User: A phenylalanine sits on a strand beside the helices of this site, on a Nostoc type II toxin-antitoxin system RelE/ParE family toxin. How does my 75-residue minibinder meet it?

Target: MRLVFLELAVSDLASIRDYIGNANPSAAREVATRLQQIIKKLLVMPNIGKPGRVFGTRELVTPPIGKTVYVVVYGVQDTHLEILRILPGMRDIDRILDEADIDQE

Starting binder: DDKKRAKRALRAIIKYVKDAKKELRKSKLSKKKYKKVMKILDELEKTLKKLLKDGAEDEEIFDMAFEVMLAAGMI

Co-folded model of the target and the binder:
């Protein structure tokens, strides 16, 4: 089975790096390494995610990488696994505000 | 089709390299670190442009996206 990495997923990686910021080069390296490993694991075990919010997709919520979880949105096709999106979780909004004043989601 | 999809992904990675170079030029890194990171980004861009011209396997596109992200993390 091939691993197909879509254009929007590439753009999401750039956004994640910007989100982490320039002051955290070791954090950016850790996120890159861990996301790559997790996505390679998805290729071997495509069923570890859950049915996604968009019909026909699946979602894997990563373990925390630093203070952030990521949601990998993917599709399982006959001959390949498609990585559609890689989105940061919502927990970082709470960190920015110092308190959980904002409801989750 | 598969070839158009692969080219769109490669062009997105090339854009990411170009954006990373722009950030590097604005950075306050030492001259030594600046040269090191710029050399890595230059070589990644050359490889990506060759893949765009010659065609790339899906695994190469995936690996290149993460190599650029790792290099950008050095800035």
């Amino acid at each position: 089975m091939r691993l197909v990495f879509l254009e929007l997923a590439v753009s999401d990686l750039a956004s994640i790096r910007d989100y982490i910021g320039n002051a955290n080069p070791s954090a950016a390296r850790e996120v890159a390494t861990r996301l790559q490993q997790i996505i390679k694991k998805l290729l071997v075990m495509p069923n570890i995610g859950k049915p996604g919010r968009v019909f026909g997709t699946r979602e894997l919520v990563t373990p925390p990488i630093g203070k952030t979880v990521y949601v990998v949105v993917y599709g399982v096709q006959d001959t390949h696994l498609e990585i559609l999106r890689i989105l940061p979780g919502m927990r970082d909004i709470d960190r920015i505000l110092d308190e959980a004043d904002i409801d989750q989601e | 089709d598969d070839k158009k999809r692969a080219k769109r992904a490669l062009r997105a990675i090339i854009k990411y390299v170009k954006d990373a170079k722009k950030e590097l030029r604005k950075s306050k890194l030492s001259k030594k670190k600046y040269k090191k990171v710029m050399k890595i980004l230059d070589e990644l861009e050359k490889t990506l442009k060759k893949l765009l011209k010659d065609g790339a396997e899906d695994e190469e596109i995936f690996d290149m996206a993460f190599e650029v992200m790792l290099a950008a993390g050095m800035i």

Advisor: Binder helix 3 covers that residue, target F5, with F62, A65 and F66, while helix 1 lies along target E7 and V10. Every structure and effect here is computed, and none is measured. Each candidate is compared with the parent sequence, the best design so far.

User: Is A65F/A72Y tolerated without loss of affinity?

Advisor: No, predicted affinity falls sharply. In the parent sequence, A65 rests against target F5 and A72 against target R17. The candidate has no reliable pose, so crowding by the rings is only an inference. Only improvements are carried forward, so the parent sequence stands.

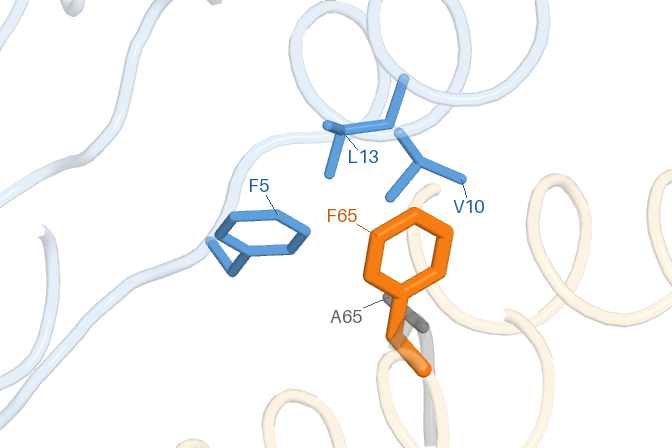
A65F near target F5, V10 and L13, with the old side chain gray, the new one orange and target residues blue. Only one of the repeated predictions is pictured each time, with dashes for its possible hydrogen bonds; the discussion ignores those that don't recur across predictions.

User: What is the net effect of A12K/L70M?

Advisor: A net loss in predicted binding. K12 keeps alanine's contact with target V10 and adds E7, while M70 keeps target A32 but trades R29 for T33. Polar contacts also appear elsewhere, so the contacts leave the loss unexplained.

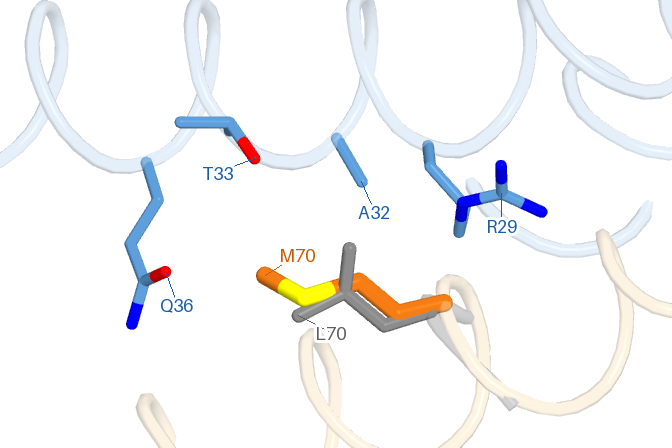
L70M beside target R29, A32 and T33.

User: Does F62M/G73M improve complementarity?

Advisor: No, modelled binding worsens greatly. M62 loses the ring's contact with target Q36, M73 presses on target R17 and A28 where glycine only grazes them, and binder Y16 leaves target L13. Added bulk at 73 may shift the fit.

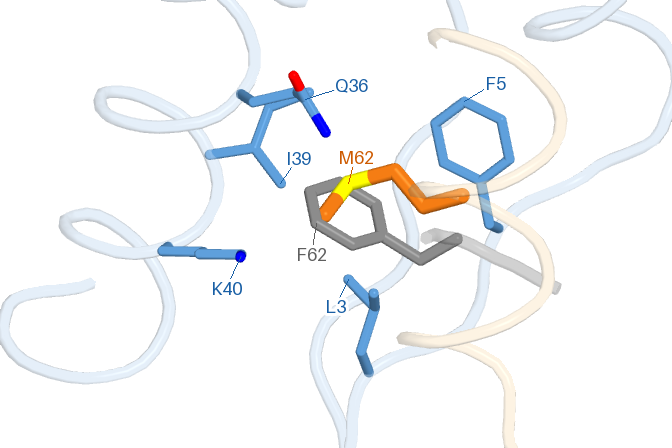
F62M among target L3, F5, Q36, I39 and K40.

User: Is R5W/I13R a neutral change?

Advisor: No, it is predicted to be highly detrimental, with no dependable pose. Originally, R5 lies against target V4 and L6, and I13 against target V10. A charge beside that valine could be costly, as could tryptophan's bulk.

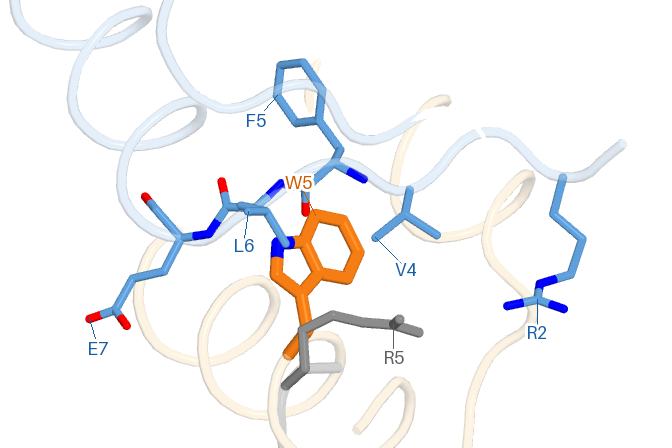
R5W overlaid on the earlier pose, near target R2, V4 and L6.

User: Can F66Y/G73A be regarded as beneficial?

Advisor: No, computed binding is far weaker, and the placement is uncertain. F66 nestles among target F5, L13, L35 and I39, a greasy pocket that may leave a hydroxyl unpaired. The methyl added at 73 could also contribute.

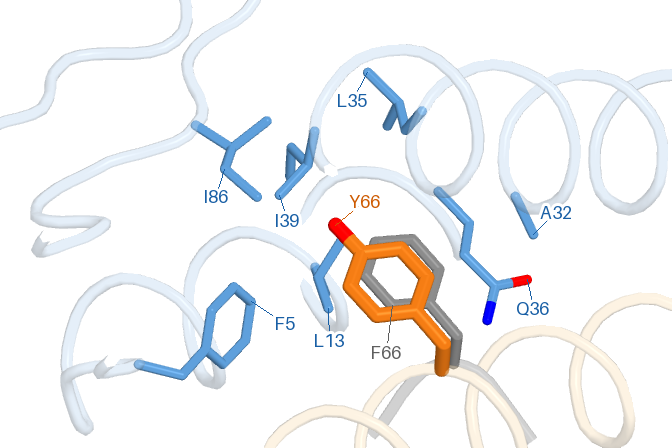
F66Y among target F5, L13, L35 and I39.

User: Would F62Q/D63E bind any differently from the parent sequence?

Advisor: Yes, much more weakly in the prediction, which finds no trustworthy pose. Glutamine removes the ring covering target L3, F5 and I39, plausibly sacrificing hydrophobic packing. D63 only brushes target Q36 and K40, and its replacement's share is unknown.

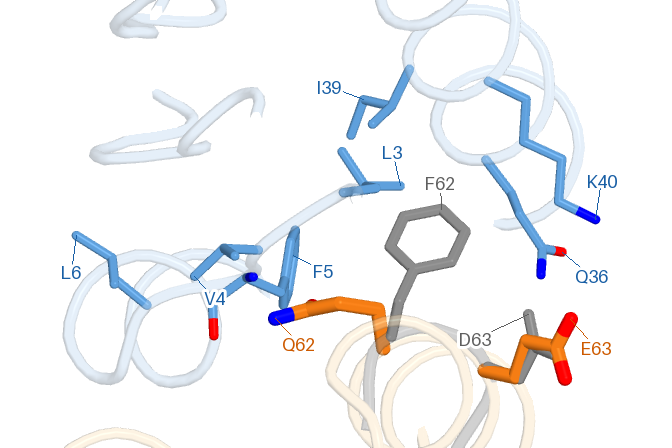
F62Q/D63E overlaid on the earlier pose, near target F5, Q36, I39 and K40.

User: Is R8G/A72F tolerated?

Advisor: No, predicted affinity drops. G8 gives up arginine's salt bridge to target E7 and may loosen the helix. F72 keeps alanine's packing and backbone hydrogen bond with target R17.

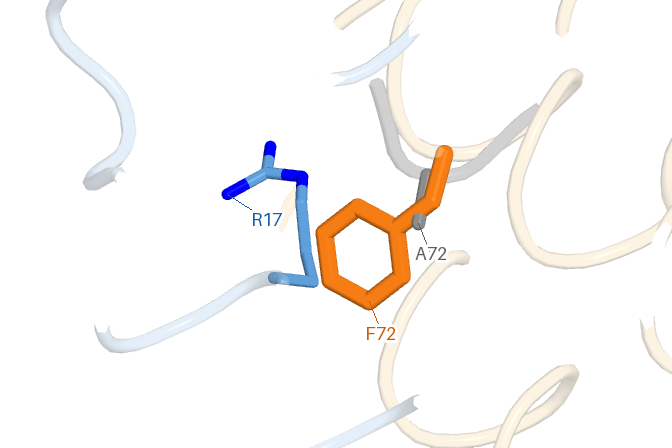
A72F beside target R17.

User: What does R5P/F66H do to binding overall?

Advisor: It brings a large predicted loss, without a credible pose. Proline may distort helix 1 where R5 meets target V4 and L6, and histidine is probably too polar for the pocket that F66 fills.

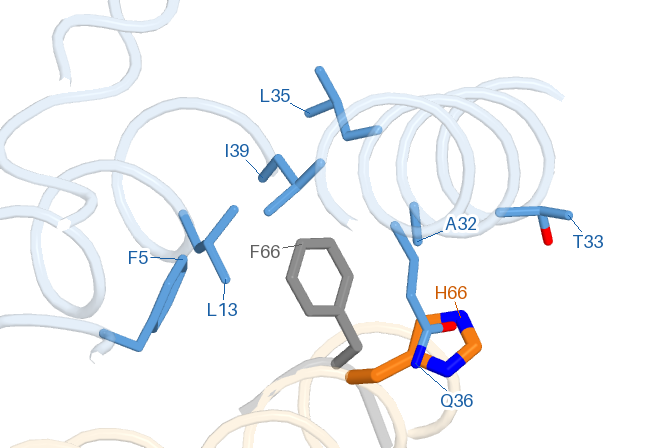
F66H overlaid on the earlier pose, among target F5, L13, L35 and I39.

User: Does A12N/I75M improve the fit?

Advisor: No, modelled binding is far worse and the binder's position is unresolved. A12 sits against target V10, while I75 scarcely reaches target R17. Polar asparagine may suit that valine poorly, though the replacements cannot be separated.

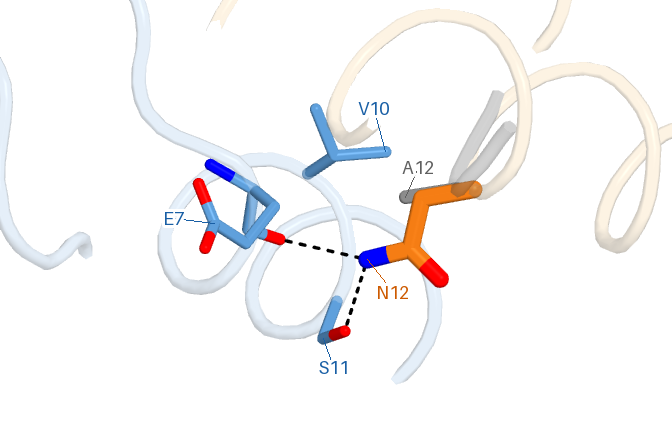
A12N near target E7, V10 and S11.

User: Is R8K/A12Y neutral for binding?

Advisor: No, it is expected to be very harmful. K8 preserves the salt bridge to target E7, and Y12 adds target E7 and S11 to alanine's contact with V10. These contacts don't explain the drop, although every candidate enlarging position 12 so far fares worse, suggesting limited room.

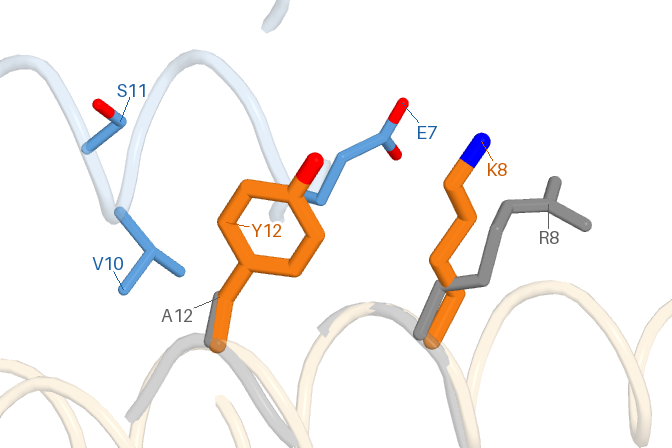
R8K/A12Y beside target E7, V10 and S11.

User: Does A72E/I75Q benefit engagement of the target?

Advisor: No, it is detrimental in the prediction. E72 exchanges the backbone hydrogen bond to target R17 for a salt bridge, and Q75 reaches target P25. Meanwhile binder M69 leaves target L13 and I16 for V31, which may outweigh those gains.

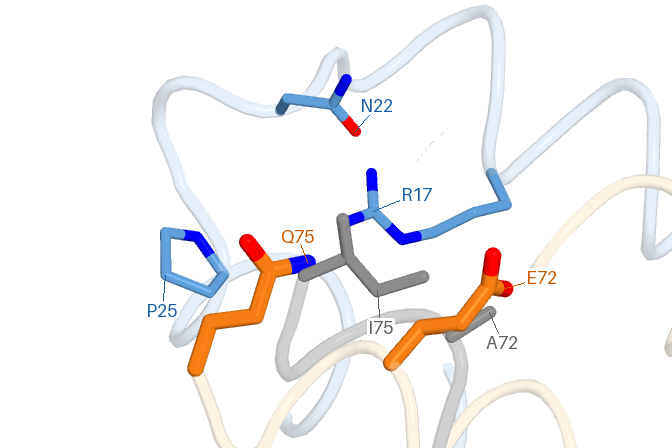
A72E/I75Q near target R17, N22 and P25.

User: Would F62Y/G73A change how strongly it binds?

Advisor: Yes, computed binding is weaker. Y62 retains most of phenylalanine's contacts but hydrogen-bonds to the backbone of target Q36 instead of packing against that residue. A73 now touches target A28. Either the hydroxyl or the loss of glycine could be responsible.

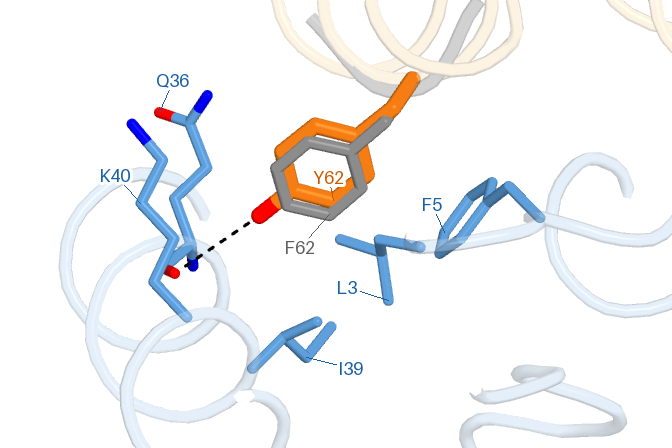
F62Y among target L3, F5, Q36, I39 and K40.

User: Is L70M/M74H tolerated without losing affinity?

Advisor: Yes, and predicted affinity even improves, making this the parent sequence. M70 keeps target R29 while releasing A32, and H74 joins it on R29, where methionine has no lasting contact. Hydrogen bonds also form from the backbone of binder G73 to target R29, and from binder D63 to target Q36. Enclosing that arginine may help, but neither replacement can be credited alone.

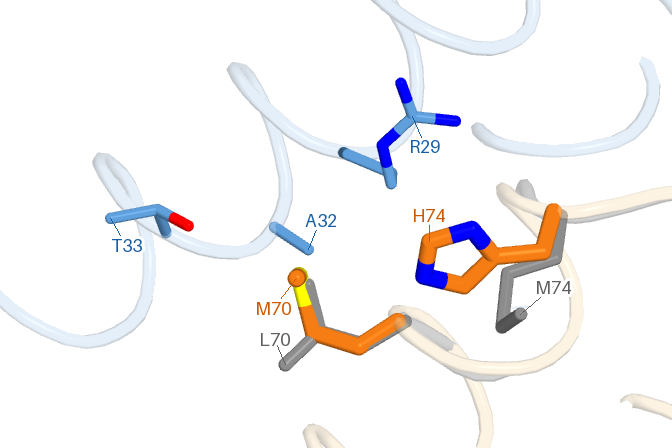
L70M/M74H beside target R29, A32 and T33.

User: What is the net effect of R5A/A72G?

Advisor: A net loss in modelled binding. A5 removes a positive charge near target R2, and binder D2 gains a salt bridge there, but the packing against target V4 and L6 disappears. G72 keeps only the backbone hydrogen bond to target R17. The lost packing seems to matter more than the eased repulsion.

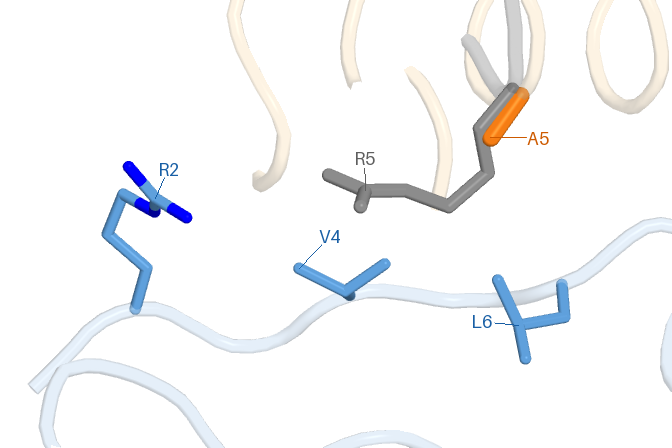
R5A near target R2, V4 and L6.

User: Does I13L/M70R improve complementarity?

Advisor: No, predicted binding is about the same, so the parent sequence stays. Leucine covers target V10 as isoleucine does. R70 trades packing against target R29 for hydrogen bonds to T33 and Q36, possibly an even exchange.

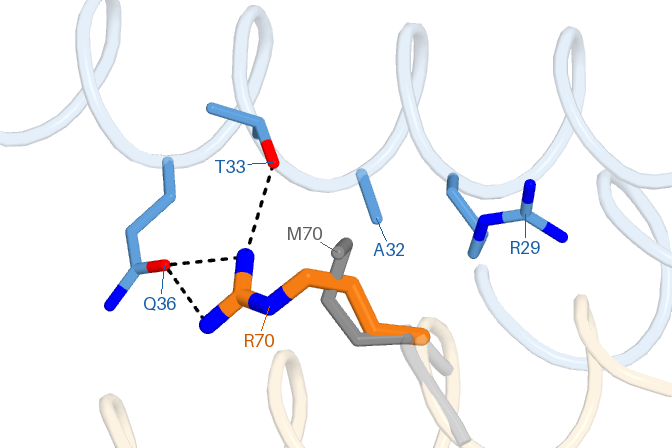
M70R beside target R29, A32, T33 and Q36.

User: Is A9T/Y16F a neutral change?

Advisor: No, it is predicted to be beneficial, and it becomes the parent sequence. T9 hydrogen-bonds to the backbone of target F5 and E7, which alanine merely skims. F16 keeps tyrosine's contacts with target L13 and A14, and binder A12 gains target E7. The new bonds may anchor helix 1, though shedding a hydroxyl beside nonpolar residues could help too.

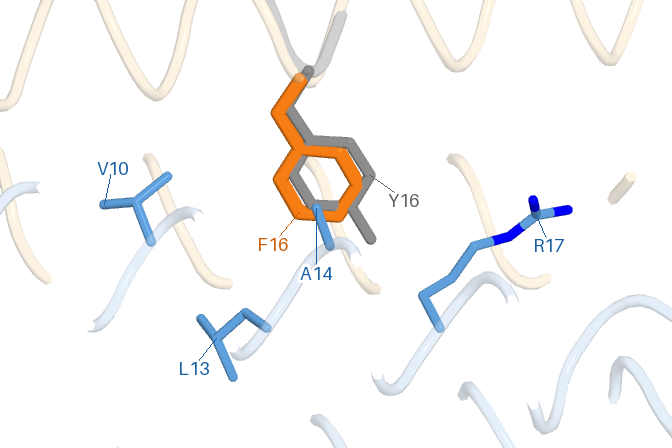
Y16F near target V10, L13, A14 and R17.

User: Which design is best overall?

Advisor: The one carrying A9T/Y16F/L70M/M74H, predicted to bind far better than the start, with a confidently modelled interface.

Final binder: DDKKRAKRTLRAIIKFVKDAKKELRKSKLSKKKYKKVMKILDELEKTLKKLLKDGAEDEEIFDMAFEVMMAAGHI

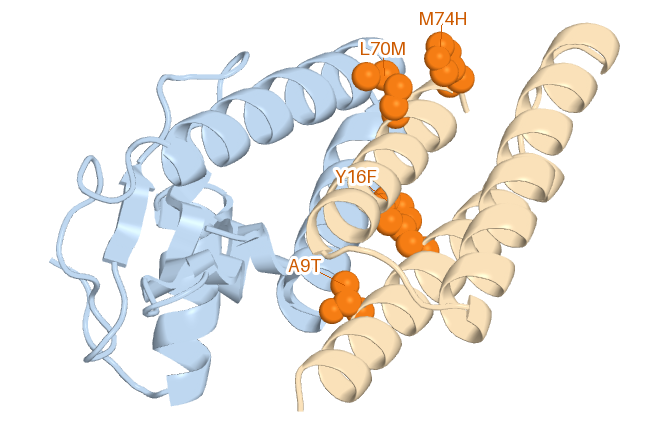
The final complex, with the target pale blue, the binder pale orange and side chains that differ from the start as orange spheres.

User: What does this target want from a binder?

Advisor: The predictions favor a hydrophobic core on helix 3, with phenylalanines at 62 and 66 over target F5 and I39, and methionine at 69 against target L13 and I16. Around it, they favor small binder residues A65, A72 and G73, acidic D58 and D63 facing target R2 and K40, and binder M70 with H74 around target R29.

On helix 1, they favor arginine's long chain at 5, a positive charge at 8 for target E7, threonine at 9 for the target backbone, alanine at 12, and nonpolar side chains at 13 and 16. They argue against polar groups at 62 and 66, extra bulk at 12, 65, 72 and 73, and helix breakers in helix 1. Because replacements come in pairs, each single-position preference remains an inference.